Biochemist: The target is a DNA mimic protein DMP19 C-terminal domain-containing protein from Bacillota: MKVLVKKEKMENNEYYLWNRFIECLLNEEFGDDLSRIQKVAKHCFWYDAEMNSGGHSGYFECYSDENFDEIEKSLVNIGAEEYAKNFKIAIETGEKDDYIITDDKFGELTPVLTDIIRTYVMDNINEFFIIVG

The starting binder is an antibody Fv: VH: QVQLQQSGPRLVRPSQTLSLTCAISGDSVSSSSLAWSWIRQSPSRGLEWLGRTYYQQTWRNDYAVSVKSRITVNPDTSRNQFTLQLNSVTPEDTALYYCARAWIHRGGGAFEYWGQGTLVTVSS VL: QSALTQPASVSGSPGQSITISCTGTSSDGRGFLGVTWYQQHPDKAPKVLLYYNSRRASGVSSRFSGSKSGNTASLTISGLQAEDQADYHCSSYTLFGTMVFGGGTKLTVL

Computed backbone of the complex, before any changes:
């Protein structure tokens, strides 16, 4: 489902909608039946969040039950193709070196994955929010 | 070996700007794997993370909400250091100030290296 | 107040086990991504004990262990020793790119 946002909240805060997106994911405000675009954004967001904390080993510990093909495809879908290639390497051989190489590669890739995700959400803003007022 | 060496005045008057410098040896301030933070500690507030600077494609900053309107953290690549500027200080800004280093993409954001600390008093 | 809630103090006798809690809130993602625990003796900078909830830093005794359930992390110190008397802090990276600390816990070894 989509979340209502008052237009006045957005004034003088260019990051208001991005912060609301994060809050909505954390509090499950989009509901249980997510659209395809919402699912893609959710998958990429939580991967990025764990990579900015515990790296690949942390992500695989927390998300061991996820369909990793779907995660990889979600990264491709938002235009993060080099991140998707690195993720596939992490799945296939990353455990052998405790993910050091693939964690380091994640930090070297440009643009930063958070920026790619934010662009995707903002380009599809009407899939998340209904702006009123 | 990595070392963080702090410098700056220990006494600042109310309404002035608090400025501190952290010189880095053993690492580069522009390393794309590392983030450079300022943290302060006081009896009333405990440890308080203030903000950081780091380089990923461009220089980036994150600031604590409590000081966001008054803080600037800047790198200085030519001197391999980073600075804290905290504007419009009050006696509530009296604290022991630390600089610290953390990895961006692993280690849970843990601060493994700390400067020696600078006790800054804000008083007339 | 502190973004992560810790008890102000705990105490124990040598040889006992104690547990220190660190509780975040869900409203802004505080305390969810990985909790770091620090030990701080008087007049010293904090020292990392555990990172990412349960991983020991290099050289840290196995007497220090950690866990997380929901938005509450726990540090357990088994076989208490006099040198464990210190302040203990938790921290976490938020989903908004900021770092927060707990209020700190003073451990007294009696």
């Amino acid at each position: 489902m989509k979340v209502l946002v008052k237009k006045e909240k957005m004034e003088n805060n260019e990051y208001y909608l991005w912060n609301r997106f994060i809050e909505c994911l954390l509090n499950e405000e989009f509901g249980d039946d997510l659209s395809r675009i919402q699912k893609v954004a959710k998958h990429c967001f939580w991967y990025d969040a764990e990579m900015n904390s515990g790296g690949h080993s942390g992500y695989f510990e927390c998300y061991s039950d996820e369909n990793f093909d779907e995660i990889e495809k979600s990264l491709v879908n938002i235009g993060a193709e080099e991140y998707a290639k690195n993720f596939k390497i992490a799945i296939e051989t990353g455990e052998k070196d405790d993910y050091i190489i693939t964690d380091d590669k994640f930090g070297e890739l440009t643009p930063v994955l958070t920026d790619i995700i934010r662009t995707y959400v903002m380009d599809n803003i009407n899939e998340f929010f209904i702006i009123v007022g | 070996q990595v070392q963080l060496q702090q410098s700056g005045p220990r006494l600042v008057r109310p309404s002035q700007t608090l400025s501190l410098t952290c010189a880095i040896s053993g690492d580069s301030v522009s390393s794309s794997s590392l983030a450079w933070s300022w943290i302060r500690q006081s009896p009333s507030r405990g440890l308080e993370w203030l903000g950081r600077t780091y380089y990923q494609q461009t220089w980036r900053n994150d600031y604590a909400v409590s000081v966001k309107s008054r803080i600037t953290v800047n790198p200085d690549t030519s001197r391999n250091q980073f600075t804290l500027q905290l504007n419009s200080v009050t006696p509530e800004d009296t604290a022991l100030y630390y600089c610290a280093r953390a990895w961006i993409h692993r280690g849970g954001g843990a601060f493994e290296y700390w400067g020696q600390g600078t006790l800054v008093t804000v008083s007339s | 107040q502190s973004a992560l809630t810790q008890p102000a103090s705990v105490s124990g006798s040598p040889g006992q086990s104690i547990t220190i809690s660190c509780t975040g809130t869900s409203s802004d993602g505080r305390g969810f991504l990985g909790v770091t625990w620090y030990q701080q003796h008087p007049d010293k900078a904090p020292k990392v004990l555990l990172y990412y909830n349960s991983r020991r830093a290099s050289g840290v005794s196995s007497r220090f262990s950690g866990s997380k359930s929901g938005n509450t992390a726990s540090l357990t110190i088994s076989g208490l020793q006099a040198e464990d008397q210190a302040d203990y802090h938790c921290s976490s990276y938020t989903l908004f790119g900021t770092m927060v600390f707990g209020g700190g816990t003073k451990l007294t070894v009696l």

What does the site look like?

Structural biologist: It is mostly helical, with a hydrophobic patch (Leu26, Phe45, Trp46), small residues around Ser53, and acidic ones such as Asp104 and Asp115. All complexes here are modelled, and all outcomes predicted rather than measured. Binder residues are marked HC or LC for heavy or light chain, numbered sequentially along each; unmarked residues are the target's.

Biochemist: HC Arg60 forms a salt bridge with Asp115 and rests on Val112. HC His105 hydrogen-bonds to Asn52 and touches Phe106 and Gly107. What does HC R60H+H105F do?

Structural biologist: That design is far inferior to the start by the score. No reliable pose emerges, and the pair alone cannot show which mutation matters.

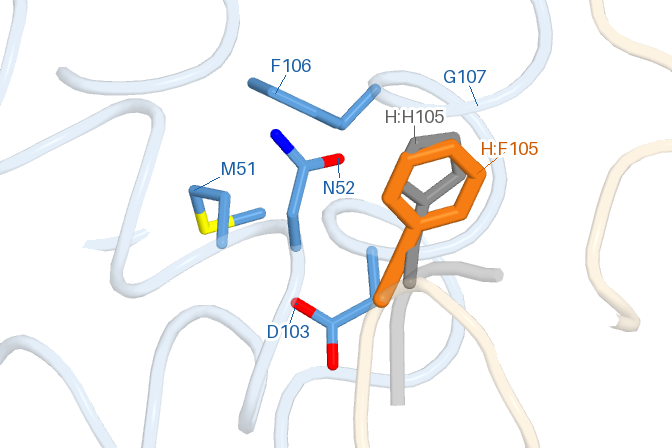
HC H105F, old side chain gray and new orange, with target residues including Asn52 and Phe106 in blue. Each close-up shows one of several predicted models, with close polar atoms joined by dashes; the discussion ignores those that don't recur across predictions.

Biochemist: And HC R60H alone, at that Asp115 bridge?

Structural biologist: Also far inferior, with an uncertain pose. Histidine is shorter and mostly neutral, so it probably cannot maintain the bridge.

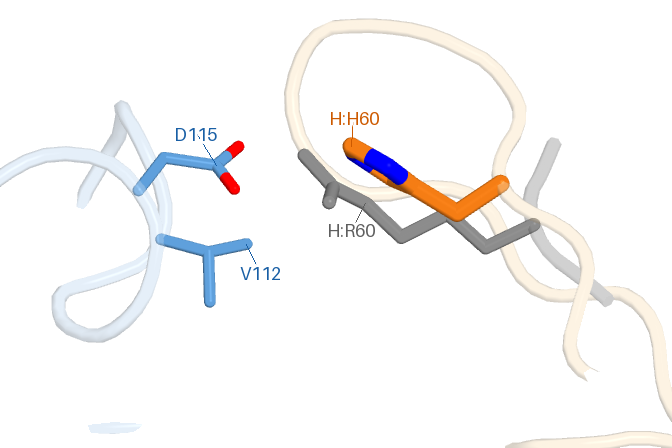
HC R60H with target Val112 and Asp115.

Biochemist: HC H105Y+R106Y replaces the partners of Asn52 and Asp104, the latter a salt bridge. How does it fare?

Structural biologist: By the score it is far inferior, and its placement is unresolved. Lost charge pairing or crowding by two large rings could be responsible.

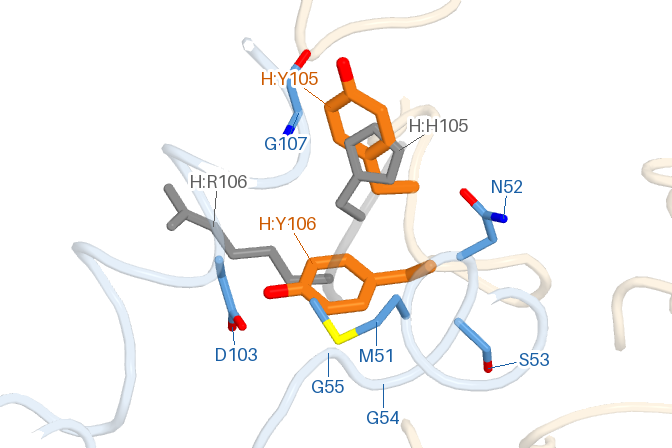
HC H105Y+R106Y, overlaid on the earlier pose, with target Asn52, Ser53 and Asp103.

Biochemist: What about HC R60Y+G107Q, changing the Asp115 partner and a glycine that grazes Ser53?

Structural biologist: Far inferior, without a dependable pose. Tyrosine cannot supply arginine's charge, which may explain it, though the glutamine could contribute.

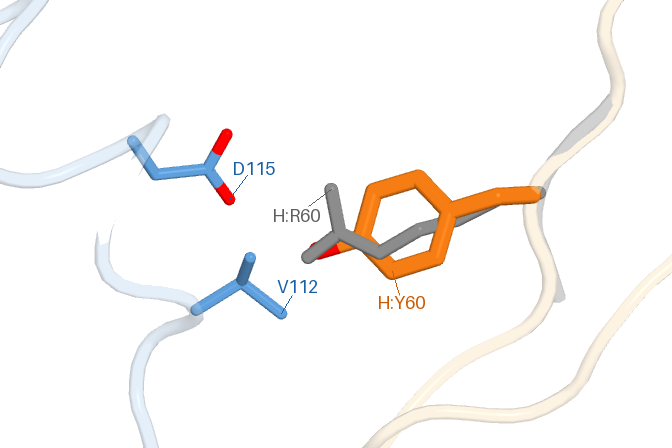
HC R60Y, overlaid on the earlier pose, with target Val112 and Asp115.

Biochemist: LC Ser26 lightly brushes Leu26 and Asn27. What happens with LC S26T?

Structural biologist: It is about level by the score, so the start remains the incumbent. Threonine makes no lasting contact, suggesting a peripheral position.

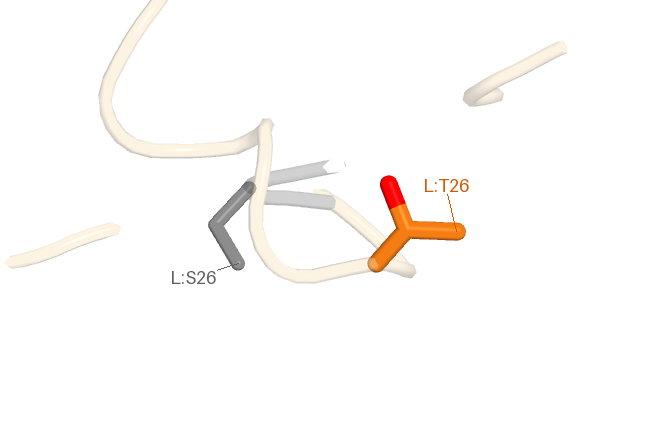
LC S26T, with the old binder overlaid on the new pose and no target residue near enough to draw.

Biochemist: LC Leu95, in CDR-L3, sits against Ile22, Leu26, Phe45 and Trp46. And LC L95Y?

Structural biologist: This design is far superior by the score and becomes the incumbent. Tyrosine keeps Leu26, Phe45 and Trp46, and trades Ile22 for Ala49. LC Phe96 now reaches Leu26, and HC Gly107 gains a backbone hydrogen bond with Ser53. The broad ring probably fills this partly aromatic patch more fully than leucine.

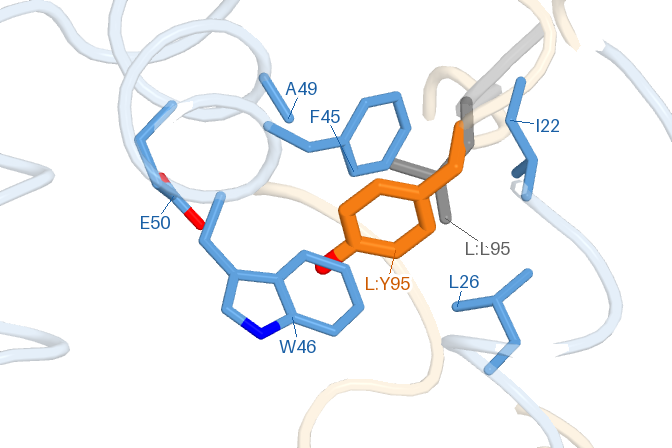
LC L95Y with target Ile22, Leu26, Phe45, Trp46 and Ala49.

Biochemist: On that background, HC Ile104 skims Asn52 and HC Gly107 bonds to Ser53. What of HC I104E+G107V?

Structural biologist: It is far inferior, and no pose is trustworthy. Glutamate may be unwelcome near an acidic surface, or branched valine may restrict the CDR-H3 backbone.

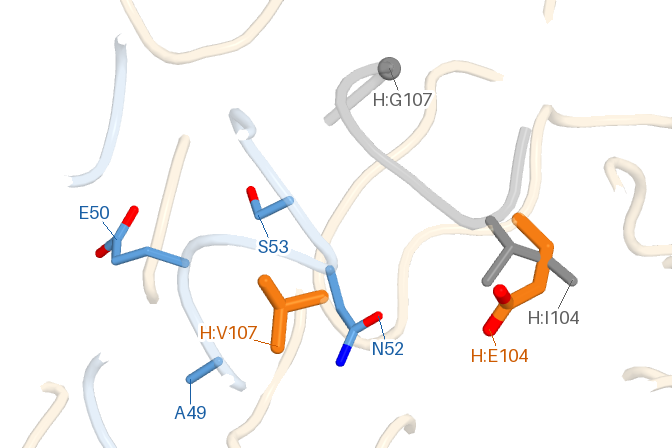
HC I104E+G107V, overlaid on the earlier pose, with target Glu50, Asn52 and Ser53.

Biochemist: HC Q56A+I104G shortens side chains that lean on Val112 and graze Asn52, respectively. The result?

Structural biologist: Far inferior by the score. The binder adopts a different pose, with HC Ala56 just brushing Gly107 and HC Gly104 just brushing Asn52. Lost packing or a looser loop might be responsible.

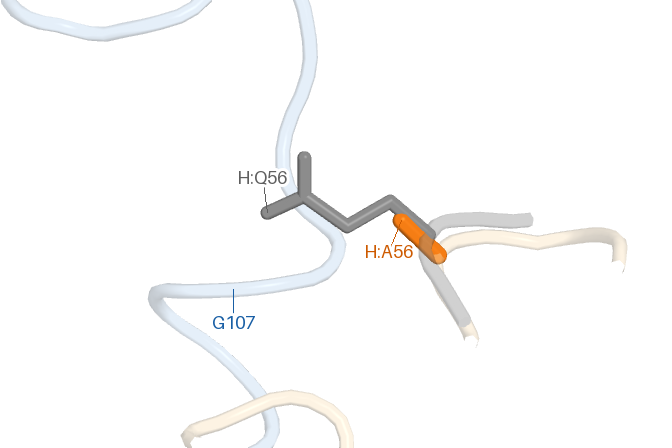
HC Q56A with target Gly107, the old binder overlaid on the new pose.

Biochemist: HC Gln57 contacts Thr110 and Pro111 and hydrogen-bonds to the Val112 backbone. HC Gly108 bonds backbone to backbone with Ser53. How does HC Q57I+G108S compare?

Structural biologist: It is inferior to the incumbent. The pose shifts, isoleucine retains only Pro111, and serine has no stable contact. LC Gly34 gains a bond to Ser53, but HC Arg106 loses Asp104, and LC Tyr52 loses Glu50 and Gly58. The original hydrogen bonds probably help align the binder.

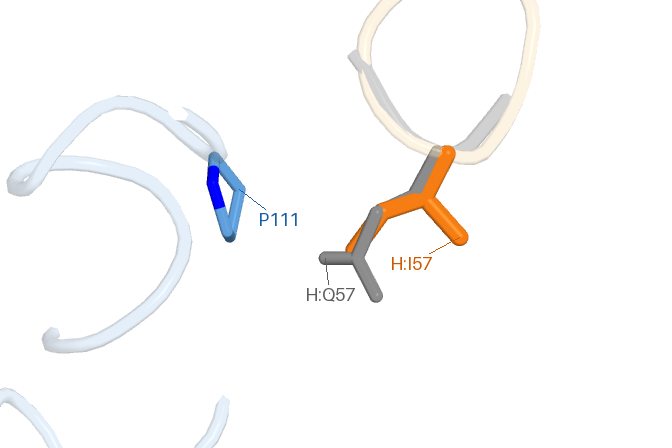
HC Q57I with target Pro111, the old binder overlaid on the new pose.

Biochemist: What does HC H105F do alone, where histidine meets Asn52, Phe106 and Gly107?

Structural biologist: The score is essentially unchanged, and the incumbent stays. Phenylalanine keeps only Gly107, while HC Arg106 gains a possibly compensating salt bridge with Asp103. This points to HC R60H as the main liability in their earlier pairing, although the background differs.

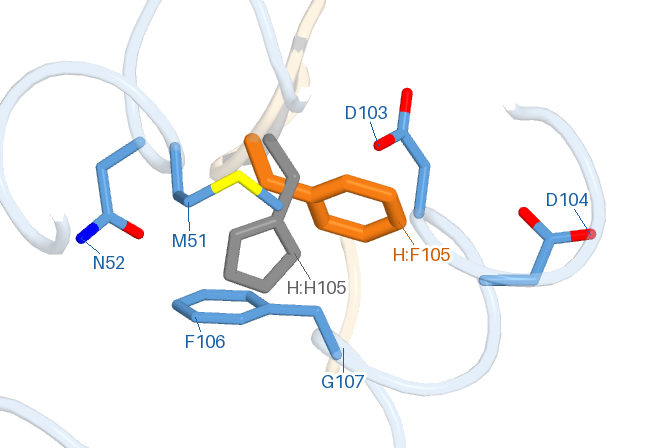
HC H105F with target Asn52, Asp103, Phe106 and Gly107.

Biochemist: Consider HC Q57T + LC R30G. The glutamine holds the Thr110 to Val112 loop; the arginine lightly touches Leu26, Trp46 and Tyr63.

Structural biologist: By the score, that is far inferior. The pose moves, threonine merely grazes Thr110, and glycine holds nothing steadily. Both replacements of HC Gln57 lose the Val112 bond, suggesting its reach and amide matter, but neither is tested alone.

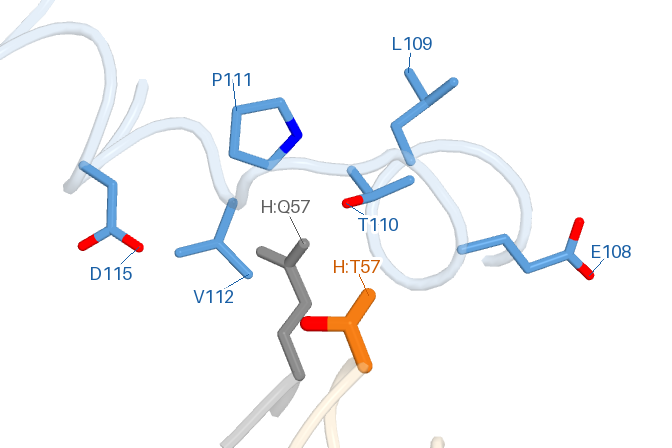
HC Q57T with target Thr110, Pro111 and Val112.

Biochemist: And HC G107M + LC R55A? The glycine bonds to Ser53, the arginine to Ser57 and the Gly54 backbone.

Structural biologist: It roughly ties the incumbent and is not kept. Methionine brushes Ser53 and Gly54, and alanine has no persistent contact. HC His105 gains bonds to the Met51 and Gly55 backbones, and HC Arg106 switches from Asp104 to Asp98, perhaps offsetting the losses.

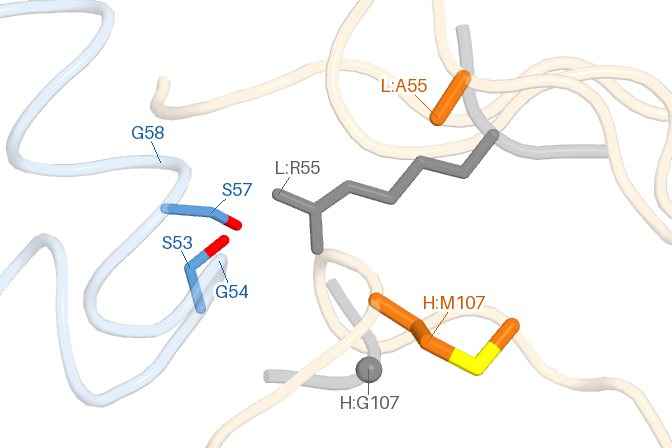
HC G107M + LC R55A with target Ser53, Gly54 and Ser57.

Biochemist: LC Tyr52 hydrogen-bonds to Glu50 and the Gly58 backbone, lying over Ser53, Gly54 and Gly58. What if it changes along with that same arginine, in LC Y52E+R55K?

Structural biologist: The design is superior by the score, and both mutations carry forward. Glutamate sits against Gly54 and bonds to its backbone, while lysine keeps Ser57. LC Tyr93 gains packing against Ser53 and HC His105 bonds to the Met51 backbone, though HC Gly107 loses its Ser53 bond. The glutamate also lies near like-charged Glu50, so the contacts do not clearly explain the gain.

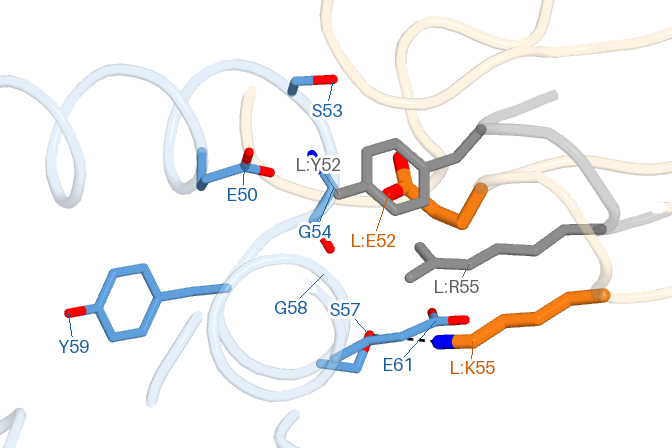
LC Y52E+R55K with target Glu50, Gly54, Ser57 and Gly58.

Biochemist: LC Arg30 now lies against Trp46 and Tyr63, bonding to the latter, and HC Arg60 still bridges to Asp115. What about HC R60V + LC R30F?

Structural biologist: Far inferior, with no convincing pose. Every design replacing HC Arg60 fares this way, consistent with a need for its salt bridge. The phenylalanine's own effect is unknown.

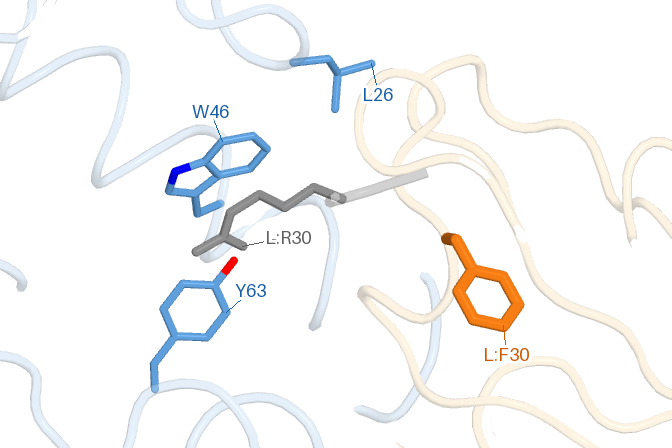
LC R30F, overlaid on the earlier pose, with target Leu26, Trp46 and Tyr63.

Biochemist: HC His105 engages Met51, Asn52 and Phe106, and LC Glu52 holds Gly54. How does HC H105Y + LC E52Y do?

Structural biologist: It is far inferior by the score and cannot be placed reliably. Both designs with HC Tyr105 fare badly whereas phenylalanine alone is tolerated, so the extra hydroxyl may not fit. Each carries another mutation, however.

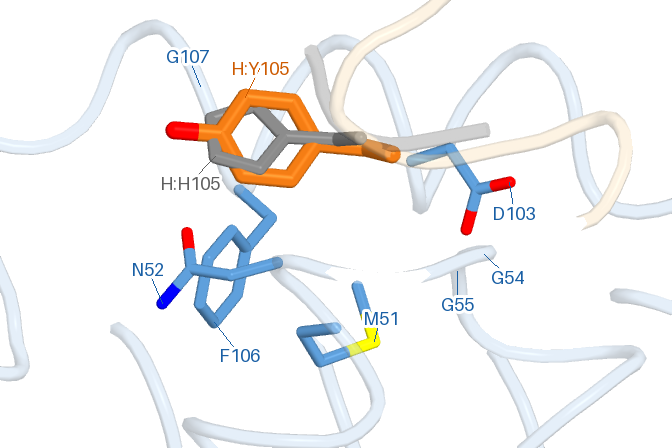
HC H105Y with target Met51, Asn52 and Phe106.

Biochemist: LC Gly34 scarcely contacts Ser53. What follows from LC G34T?

Structural biologist: A far inferior design. Threonine hydrogen-bonds to Ser53, LC Lys55 bridges to Asp98, and the heavy chain adds some packing. Yet HC His105 loses its bond to the Met51 backbone, and LC Glu52 its bond to the Gly54 backbone. The added bulk may disturb that close fit.

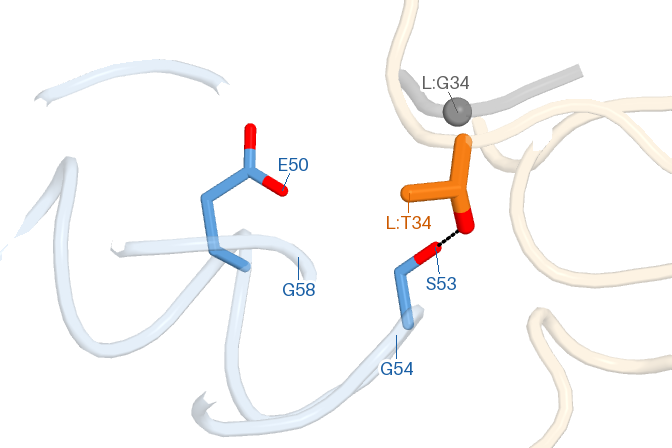
LC G34T with target Glu50, Ser53 and Gly54.

Biochemist: HC Ser33 has no consistent contact, and LC Asp28 grazes Leu26 and Asn27. And HC S33K + LC D28N?

Structural biologist: Superior by the score, making it the incumbent. Lysine forms a salt bridge with Asp104, asparagine rests on Leu26 and bonds to its backbone, and HC Gln57 regains its Val112 backbone bond. Both mutations make the binder more positive, which plausibly suits this acidic target, though their contributions cannot be separated.

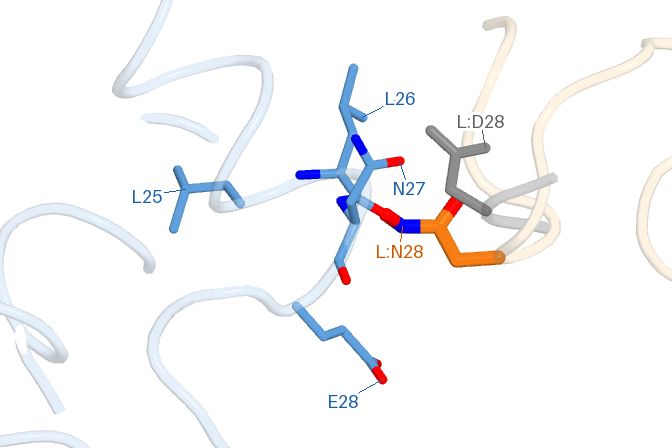
LC D28N with target Leu26, Asn27 and Glu28.

Biochemist: Which design ranks highest overall?

Structural biologist: That one, far superior to the start by the score, with a confidently predicted interface. It carries HC S33K and LC D28N+Y52E+R55K+L95Y: VH: QVQLQQSGPRLVRPSQTLSLTCAISGDSVSSSKLAWSWIRQSPSRGLEWLGRTYYQQTWRNDYAVSVKSRITVNPDTSRNQFTLQLNSVTPEDTALYYCARAWIHRGGGAFEYWGQGTLVTVSS VL: QSALTQPASVSGSPGQSITISCTGTSSNGRGFLGVTWYQQHPDKAPKVLLYENSKRASGVSSRFSGSKSGNTASLTISGLQAEDQADYHCSSYTYFGTMVFGGGTKLTVL

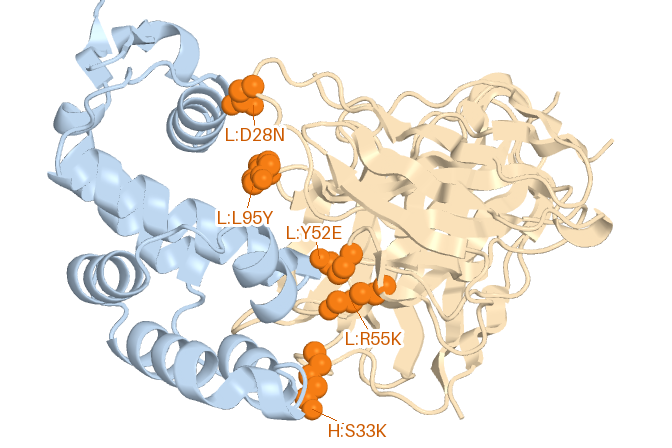
The final complex, target pale blue and binder pale orange, with side chains that differ from the start as orange spheres.

Biochemist: So what does this target want from a binder?

Structural biologist: The predictions favor aromatic rings on the hydrophobic patch, especially LC Tyr95, with LC Phe96 beside it. They favor long, positive side chains facing the aspartates: HC Arg60 at Asp115 has the clearest support, joined by HC Lys33 at Asp104 and HC Arg106 at Asp98 and Asp103. Polar side chains at HC Gln57, HC His105, LC Asn28 and LC Glu52 bond to the target's backbone, while glycines at LC 34 and HC 108 appear to allow a close approach to Ser53.

They argue against replacing HC Arg60 or putting threonine at LC 34. Less certainly, because the evidence comes from paired mutations, they disfavor tyrosine at HC 105 and replacing HC Gln57, HC Ile104 or LC Arg30.